# Mutating a minibinder against an archaeal DUF192 protein

The target is a DUF192 domain-containing protein from a Candidatus Aenigmatarchaeota archaeon.

Target sequence: MKNTTVTVHGRTLRVRAVFNILSQMRGMMFRSWRDVGDGMLFVFPREARWGVEMPFCVPMDLVFVDRNGIVVDVQEATPWKLNPLTWKIYKPCAACAYVLELRPGLGKLFKRGSKARLNL

Starting binder, 64 residues: GRMIFDDDDKDDILDAIETDARLDSVARLPDGAIVFAFIYEDERDVLVEARDDNGRARFTMFPA

Co-folded model of the target and the binder:
């Protein structure tokens, strides 16, 4: 994992970037924002409509970014409750190369079509 | 959250276990699911490969 930054509209967020698929499958399960800063940045080797699940996670905002750094989708995600109907899979409306999981509220800095600079 | 992977990612997942982790065991359950137990970055994980309602593989990780 690597600490880095994401810049959008002149605002800079501190994030932990994860490249390894095993780290990506762990994700934010049993983690807090103390562990990652403003968020976690998932970096994929290909574009796809990468899905997110929320077991054992804190609430967060999801930002989906394509290979060119363009925001393709922004969603709010809530943790699983005991009822399986709450186990939603969050998928972007278009393919992405990056998923950004942020402290709740920070997703408002991102709009579909905006350019985000990922300092990878 | 955690990222969801499927049959299209299976080779990458298995390669990552072989390259970056220490595989402890592999078991096949009576319903056909496959369970991988391994240590990655000093933590124990259990990865389950199971079929969804449409017969497609889905990979679920449980930190141990």
């Amino acid at each position: 994992m690597k600490n880095t930054t994401v810049t959008v509209h002149g605002r800079t967020l501190r994030v932990r970037a994860v490249f390894n698929i095993l780290s990506q499958m762990r994700g934010m399960m049993f983690r807090s924002w103390r562990d990652v800063g403003d968020g976690m940045l998932f970096v994929f080797p290909r574009e796809a409509r990468w899905g997110v699940e929320m077991p054992f996670c804190v609430p967060m905002d999801l930002v989906f970014v394509d290979r060119n750094g363009i925001v393709v989708d922004v969603q709010e995600a809530t943790p699983w409750k005991l009822n399986p109907l709450t186990w939603k899979i969050y998928k972007p409306c278009a393919a992405c190369a990056y998923v950004l999981e942020l402290r709740p509220g920070l997703g408002k800095l991102f709009k579909r079509g905006s350019k985000a600079r990922l300092n990878l | 959250g955690r990222m969801i992977f499927d049959d299209d990612d299976k080779d990458d997942i298995l390669d990552a276990i072989e390259t970056d982790a220490r595989l402890d065991s592999v078991a096949r359950l009576p319903d056909g699911a496959i369970v991988f137990a391994f240590i990655y970055e000093d933590e124990r994980d259990v990865l389950v490969e199971a079929r969804d309602d449409n017969g497609r593989a889905r990979f679920t990780m449980f930190p141990a």

The site includes a target helix, I21 to R26, and neighbouring strands and loops bearing target F42, F44 and W50 to F56. The binder's N-terminal loop makes backbone hydrogen bonds with target Q24, M28, G51 and E53, while its helix and sheet meet the target helix. All structures and binding effects described here are computed, not measured.

Each trial mutates the best design so far, called the incumbent. Residues belong to the binder unless identified as the target's.

## Trial 1: Y40E+L47A

Where Y40E+L47A is made, the binder's predicted affinity drops. Y40 hydrogen-bonds to target N20 and S23 and lies against target L22 and R26; glutamate keeps only the leucine contact. A47 scarcely reaches target M25, which L47 covers. Both mutations remove packing from the target helix, so either could be responsible.

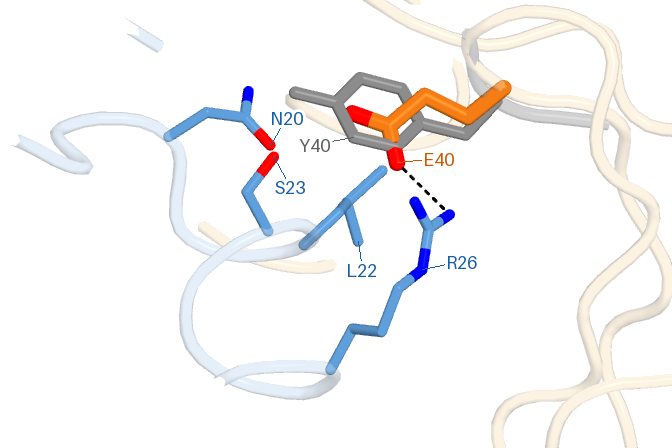
Y40E beside target N20, L22, S23 and R26, with the old side chain gray, the new one orange and target residues blue. In every panel, a dashed line is a polar contact in that particular model; the text counts only contacts that most of the models share.

## Trial 2: A21S+E41R

The A21S+E41R variant is predicted to be less able to bind the target. Position 21 only grazes target L22 in either form. E41, however, loses its salt bridge to target R26, and putting a positive charge near that arginine is the likelier cost.

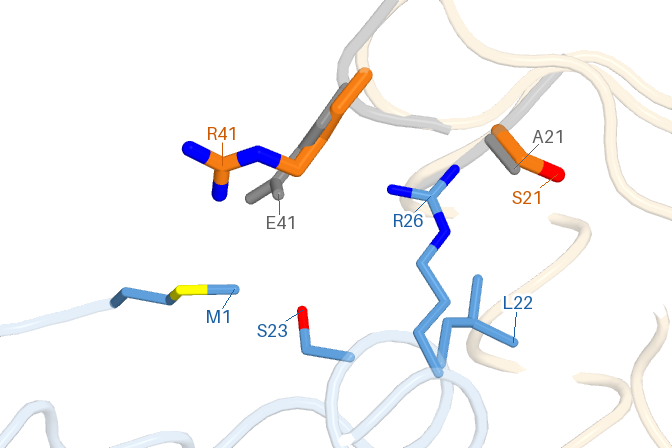
E41R and A21S with target M1, L22, S23 and R26.

## Trial 3: R2M+D9N

R2M+D9N is modelled as a far worse binder. M2 retains the packing and backbone hydrogen bond of R2 but cannot form its salt bridge to target E53. N9 likewise gives up the bridge to target R46. Added packing, including M2 against target M25, apparently cannot replace the charge pairing.

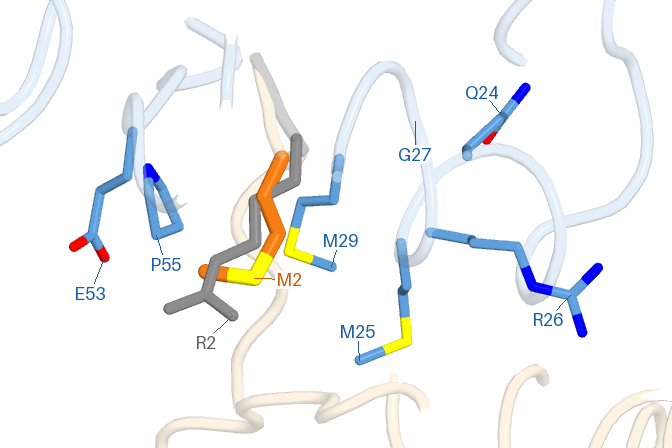
R2M with target M25, M29, E53 and P55.

## Trial 4: F38N+M61A

With F38N+M61A, computed affinity falls. Both positions lose their packing against target L22, although A61 still meets target M25. Y40 also loses that leucine and its hydrogen bonds to target N20 and S23. New contacts from F36 and E41 seem insufficient compensation.

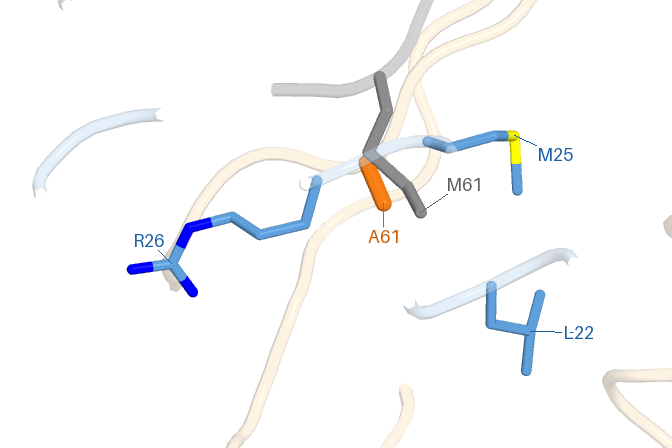
M61A with target L22, M25 and R26.

## Trial 5: E43D+R58Y

The E43D+R58Y variant is expected to bind about as well as the incumbent, which stays. The shorter D43 loses the salt bridge to target R26, and Y58 loses the one to target E53. These bridges may be redundant, since E41 and D45 also pair with that arginine, and R2 with that glutamate.

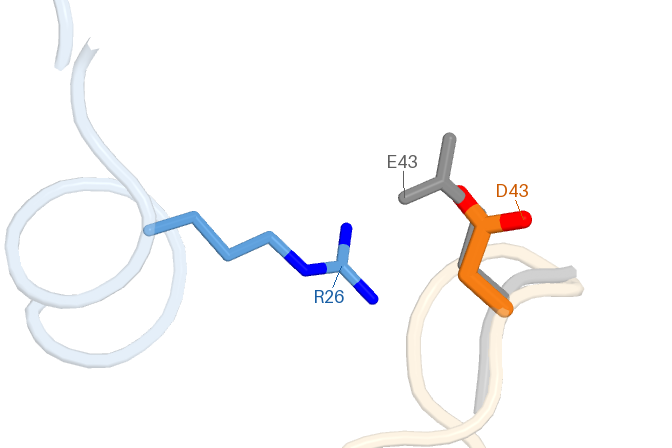
E43D with target R26.

## Trial 6: F5W+R58K

Prediction makes F5W+R58K a much poorer binder. F5 nestles among target I21, Q24, M25, F44 and W50. Tryptophan exchanges target F44 for P45, and R2 and M3 lose some packing, suggesting that the larger ring disturbs the loop. K58 drops the bridge to target E53, but that loss is tolerated in trial 5, so suspicion falls on W5.

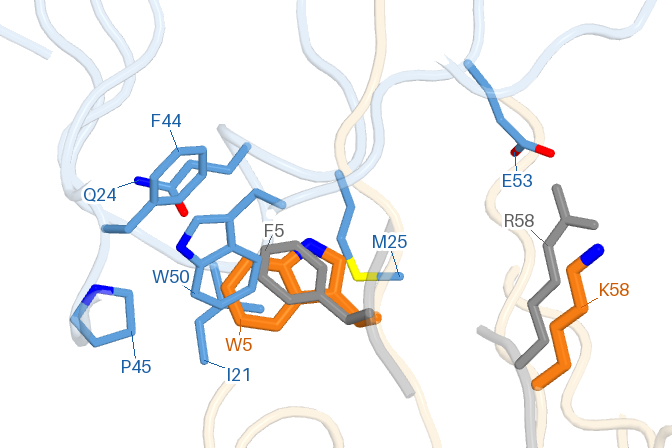
F5W and R58K with target I21, Q24, M25, F44, P45, W50 and E53.

## Trial 7: A16V+E41A

Where A16V+E41A is made, predicted affinity falls sharply. V16 keeps target L22 and adds target I21, while A41 forfeits the bridge to target R26 and Y40 stops packing against target S23. Crowding by the branched valine may compound the lost charge, though the effects cannot be separated.

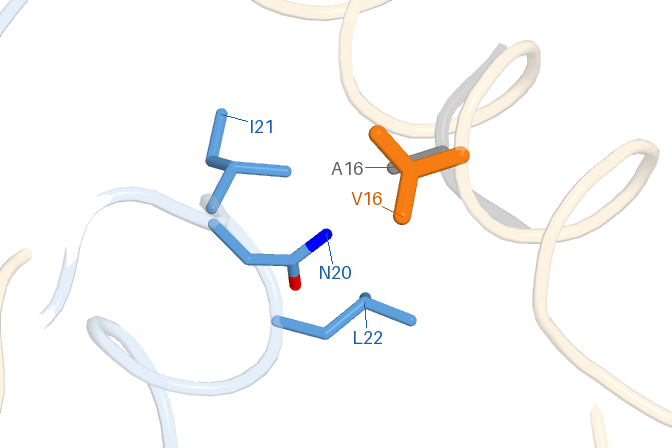
A16V with target N20, I21 and L22.

## Trial 8: I13P+Y40S

The I13P+Y40S variant is predicted to be far less able to bind. It cannot be placed reliably on the target, so its contacts are unknown. Proline probably disrupts the binder helix where I13 meets target I21 and M25, and serine lacks the reach and surface of Y40.

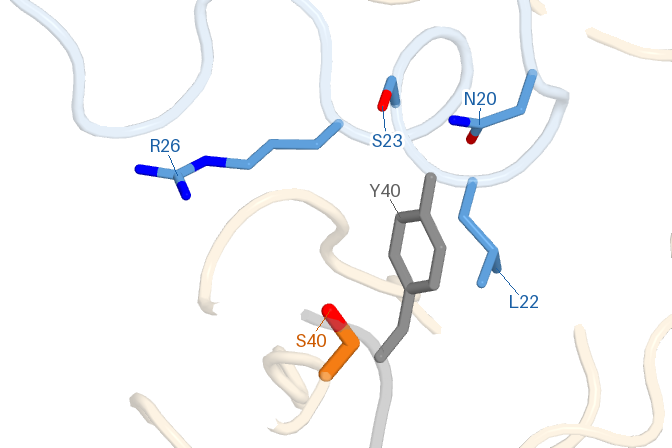
Y40S with target N20, L22, S23 and R26.

## Trial 9: I4V+F36Y

I4V+F36Y is modelled as a better binder, and both mutations enter the incumbent. V4 preserves the backbone hydrogen bond to target G51 and the packing against target G51 and E53, but loses target I89. Position 36 has no stable target contact before or after. The contacts do not explain the gain.

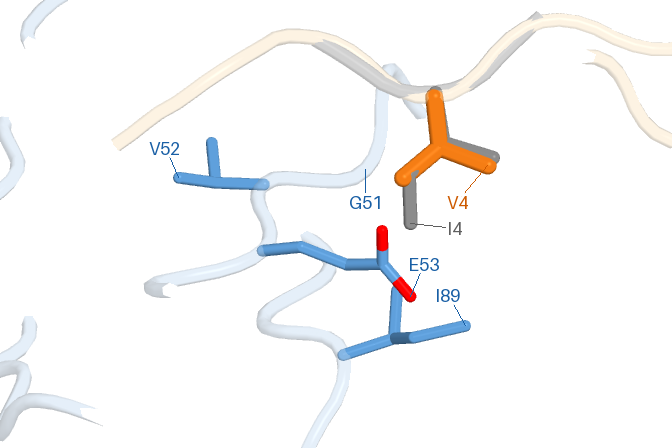
I4V with target G51, V52, E53 and I89.

## Trial 10: D45Y+V48I

With D45Y+V48I, computed affinity climbs, and both mutations are carried forward. Y45 replaces a salt bridge to target R26 with a hydrogen bond and packing; an aromatic ring suits arginine's flat guanidinium group. Y40 and E41 release that arginine, while E43 pairs with it. F62 also gains contact with target M29 and F56. Position 48 makes no lasting target contact in either form, but an indirect contribution remains possible.

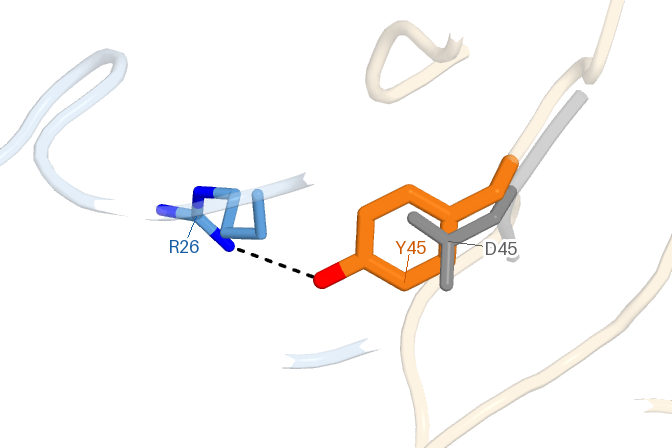
D45Y with target R26.

## Trial 11: A16L+I17R

The A16L+I17R variant is expected to bind far less well than the new incumbent. A16 and I17 both rest against target L22. L16 meets target I21 instead, R17 finds no stable partner, and F38 also loses target L22. Dismantling the nonpolar cluster around this leucine is a plausible cause.

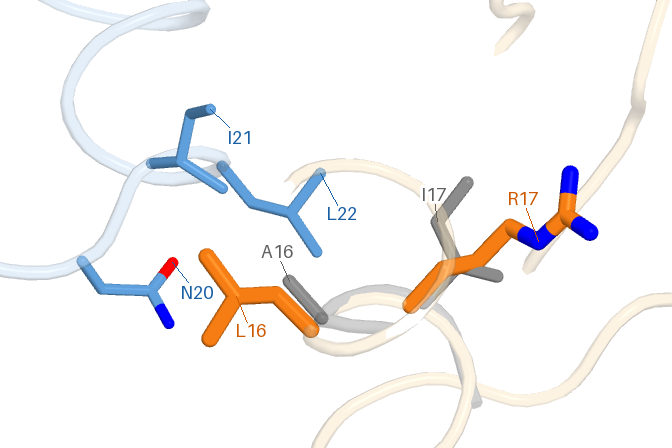
A16L and I17R with target N20, I21 and L22.

## Trial 12: F5Q+A16S

F5Q+A16S is computed to be a worse binder. Q5 retains target I21 and M25 but loses target Q24, F44 and W50. S16 stays against target L22 and adds a hydrogen bond to target N20, which apparently does not offset the missing aromatic packing.

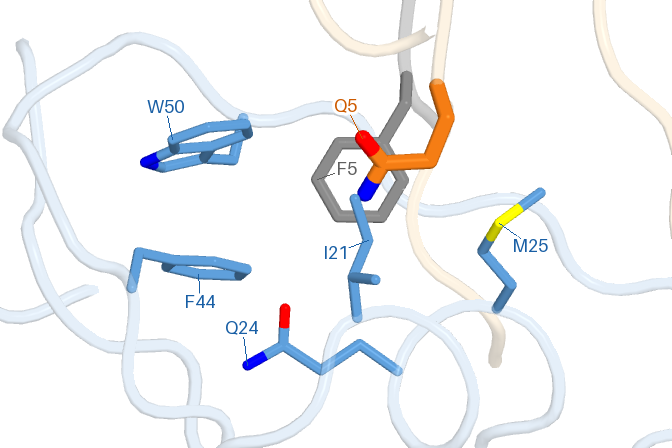
F5Q with target I21, Q24, M25, F44 and W50.

## Trial 13: V4P+F59D

Where V4P+F59D is made, predicted affinity drops steeply. Proline has no amide hydrogen, and the backbone hydrogen bond to target G51 disappears. Position 59 only brushes target M25 in either form, but aspartate could unsettle the binder's sheet. Consistent with a wider disturbance, F5, L47 and F62 lose target F44, M25 and M29, respectively.

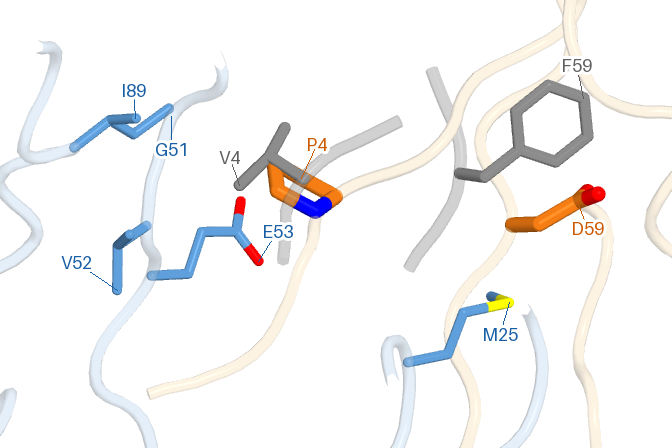
V4P and F59D with target M25, G51, V52, E53 and I89.

## Trial 14: M3A+F5L

The M3A+F5L variant is predicted to be about as able to bind as the incumbent, and is not carried forward. A3 loses target F42, W50 and V52 but keeps its backbone hydrogen bond to target Q24. L5 loses target Q24 and F44 while holding target I21, M25 and W50, and V4 picks up target I89. Intact backbone pairing and a nonpolar residue at position 5 may be enough.

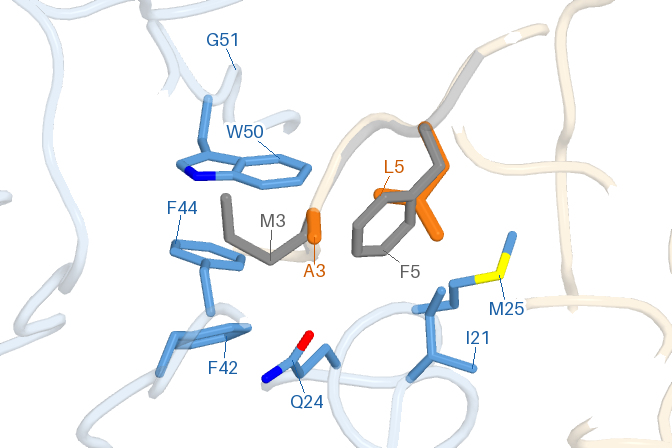
M3A and F5L with target I21, Q24, M25, F42, F44 and W50.

## Trial 15: I13M+L47I

Prediction makes I13M+L47I a weaker binder. Both positions still touch target M25, but M13 loses target I21, and F62 and P63 lose target M29 and R26, respectively. Since both replacements are hydrophobic, shape probably matters here.

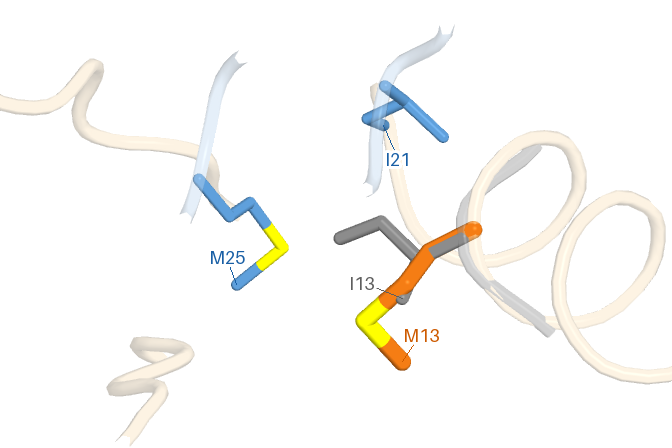
I13M with target I21 and M25.

## Trial 16: F5Y+I13M

With F5Y+I13M, modelled affinity declines. Y5 hydrogen-bonds to target Q24 but no longer lies against target F44. M13 this time retains both target I21 and M25. The hydroxyl may fit poorly in a largely nonpolar pocket, although I13M, shared with trial 15, could also account for the decline.

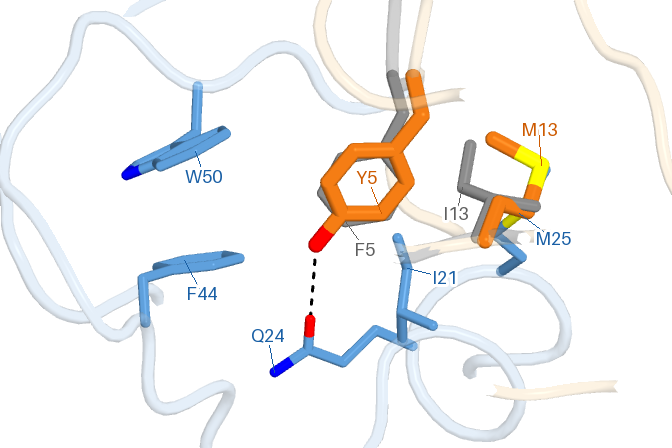
F5Y and I13M with target I21, Q24, M25, F44 and W50.

## Trial 17: R58L+P63Q

The R58L+P63Q variant is expected to bind less well. In this incumbent R58 merely grazes target I89, so leucine has little contact to lose. P63 sits against target R26 and F30, which glutamine hardly reaches. Losing the compact, rigid proline ring is the likelier explanation.

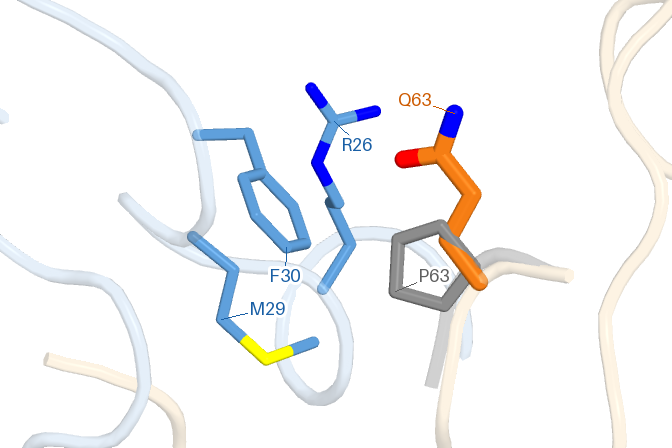
P63Q with target R26, M29 and F30.

## Trial 18: G1R+M61E

G1R+M61E is computed to be a far worse binder. R1 switches backbone partners from target M28 to target E53, and M3 loses its backbone hydrogen bond to target Q24, suggesting a displaced N-terminus. E61 hydrogen-bonds to the backbone of target R26, but leaves target L22 and sets a charge beside target M25. Either change could be costly.

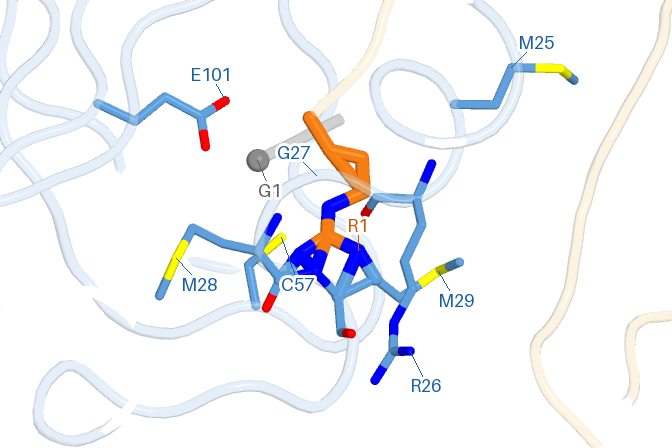
G1R with target M25, M28, M29, C57 and E101.

## Trial 19: L47V+F62N

Where L47V+F62N is made, predicted affinity decreases. V47 still reaches target M25, whereas N62 abandons target M29 and F56, and neighbouring P63 loses target R26. The lost aromatic packing seems the main cost, though valine is not tested alone.

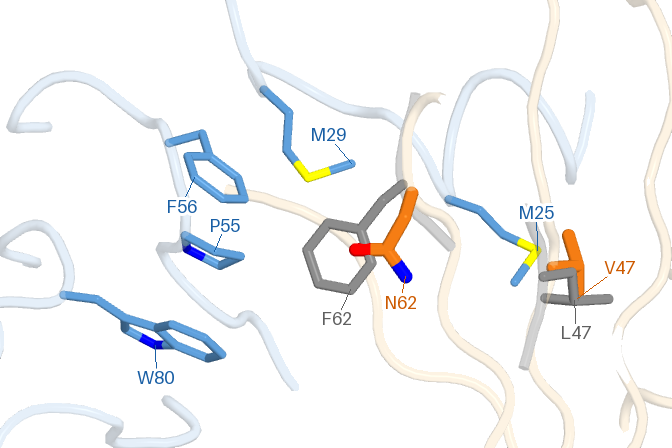
F62N and L47V with target M25, M29, P55, F56 and W80.

## The final design

The best design by predicted binding is the incumbent from trial 10, carrying I4V+F36Y+D45Y+V48I. Its interface is modelled with confidence.

Final sequence: GRMVFDDDDKDDILDAIETDARLDSVARLPDGAIVYAFIYEDERYVLIEARDDNGRARFTMFPA

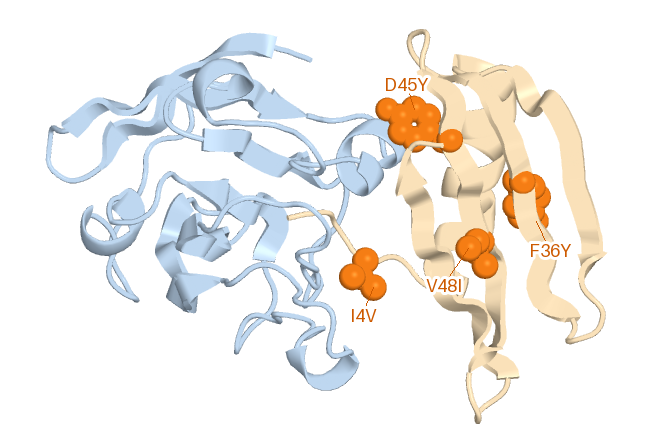
The whole final complex, with the target pale blue, the binder pale orange and the side chains of I4V+F36Y+D45Y+V48I as orange spheres.

## What this target wants from a binder

The predictions favor an N-terminal loop whose first residues pair their backbone with target M28, E53, Q24 and G51. Glycine suits position 1, arginine position 2 and valine position 4. Position 5 prefers a moderately sized nonpolar side chain: phenylalanine serves, as does leucine alongside M3A, whereas variants with tryptophan, tyrosine or glutamine fare worse.

They also favor close nonpolar packing around target I21, L22 and M25, supplied by I13, a small A16, I17, F38, L47 and M61. Y40 adds packing and hydrogen bonds at the start of the target helix, while F62 and P63 extend the interface over target M29, F30 and F56. Target charges are best met by R2 at target E53, D9 at target R46, and E43 with Y45 at target R26. The salt bridge from R58 appears dispensable.

Because every mutation comes paired with another, these assignments remain inferences. On that basis, the predictions favor avoiding proline at positions 4 and 13, extra bulk at 1 and 16, and new charges at the nonpolar positions 17, 59 and 61.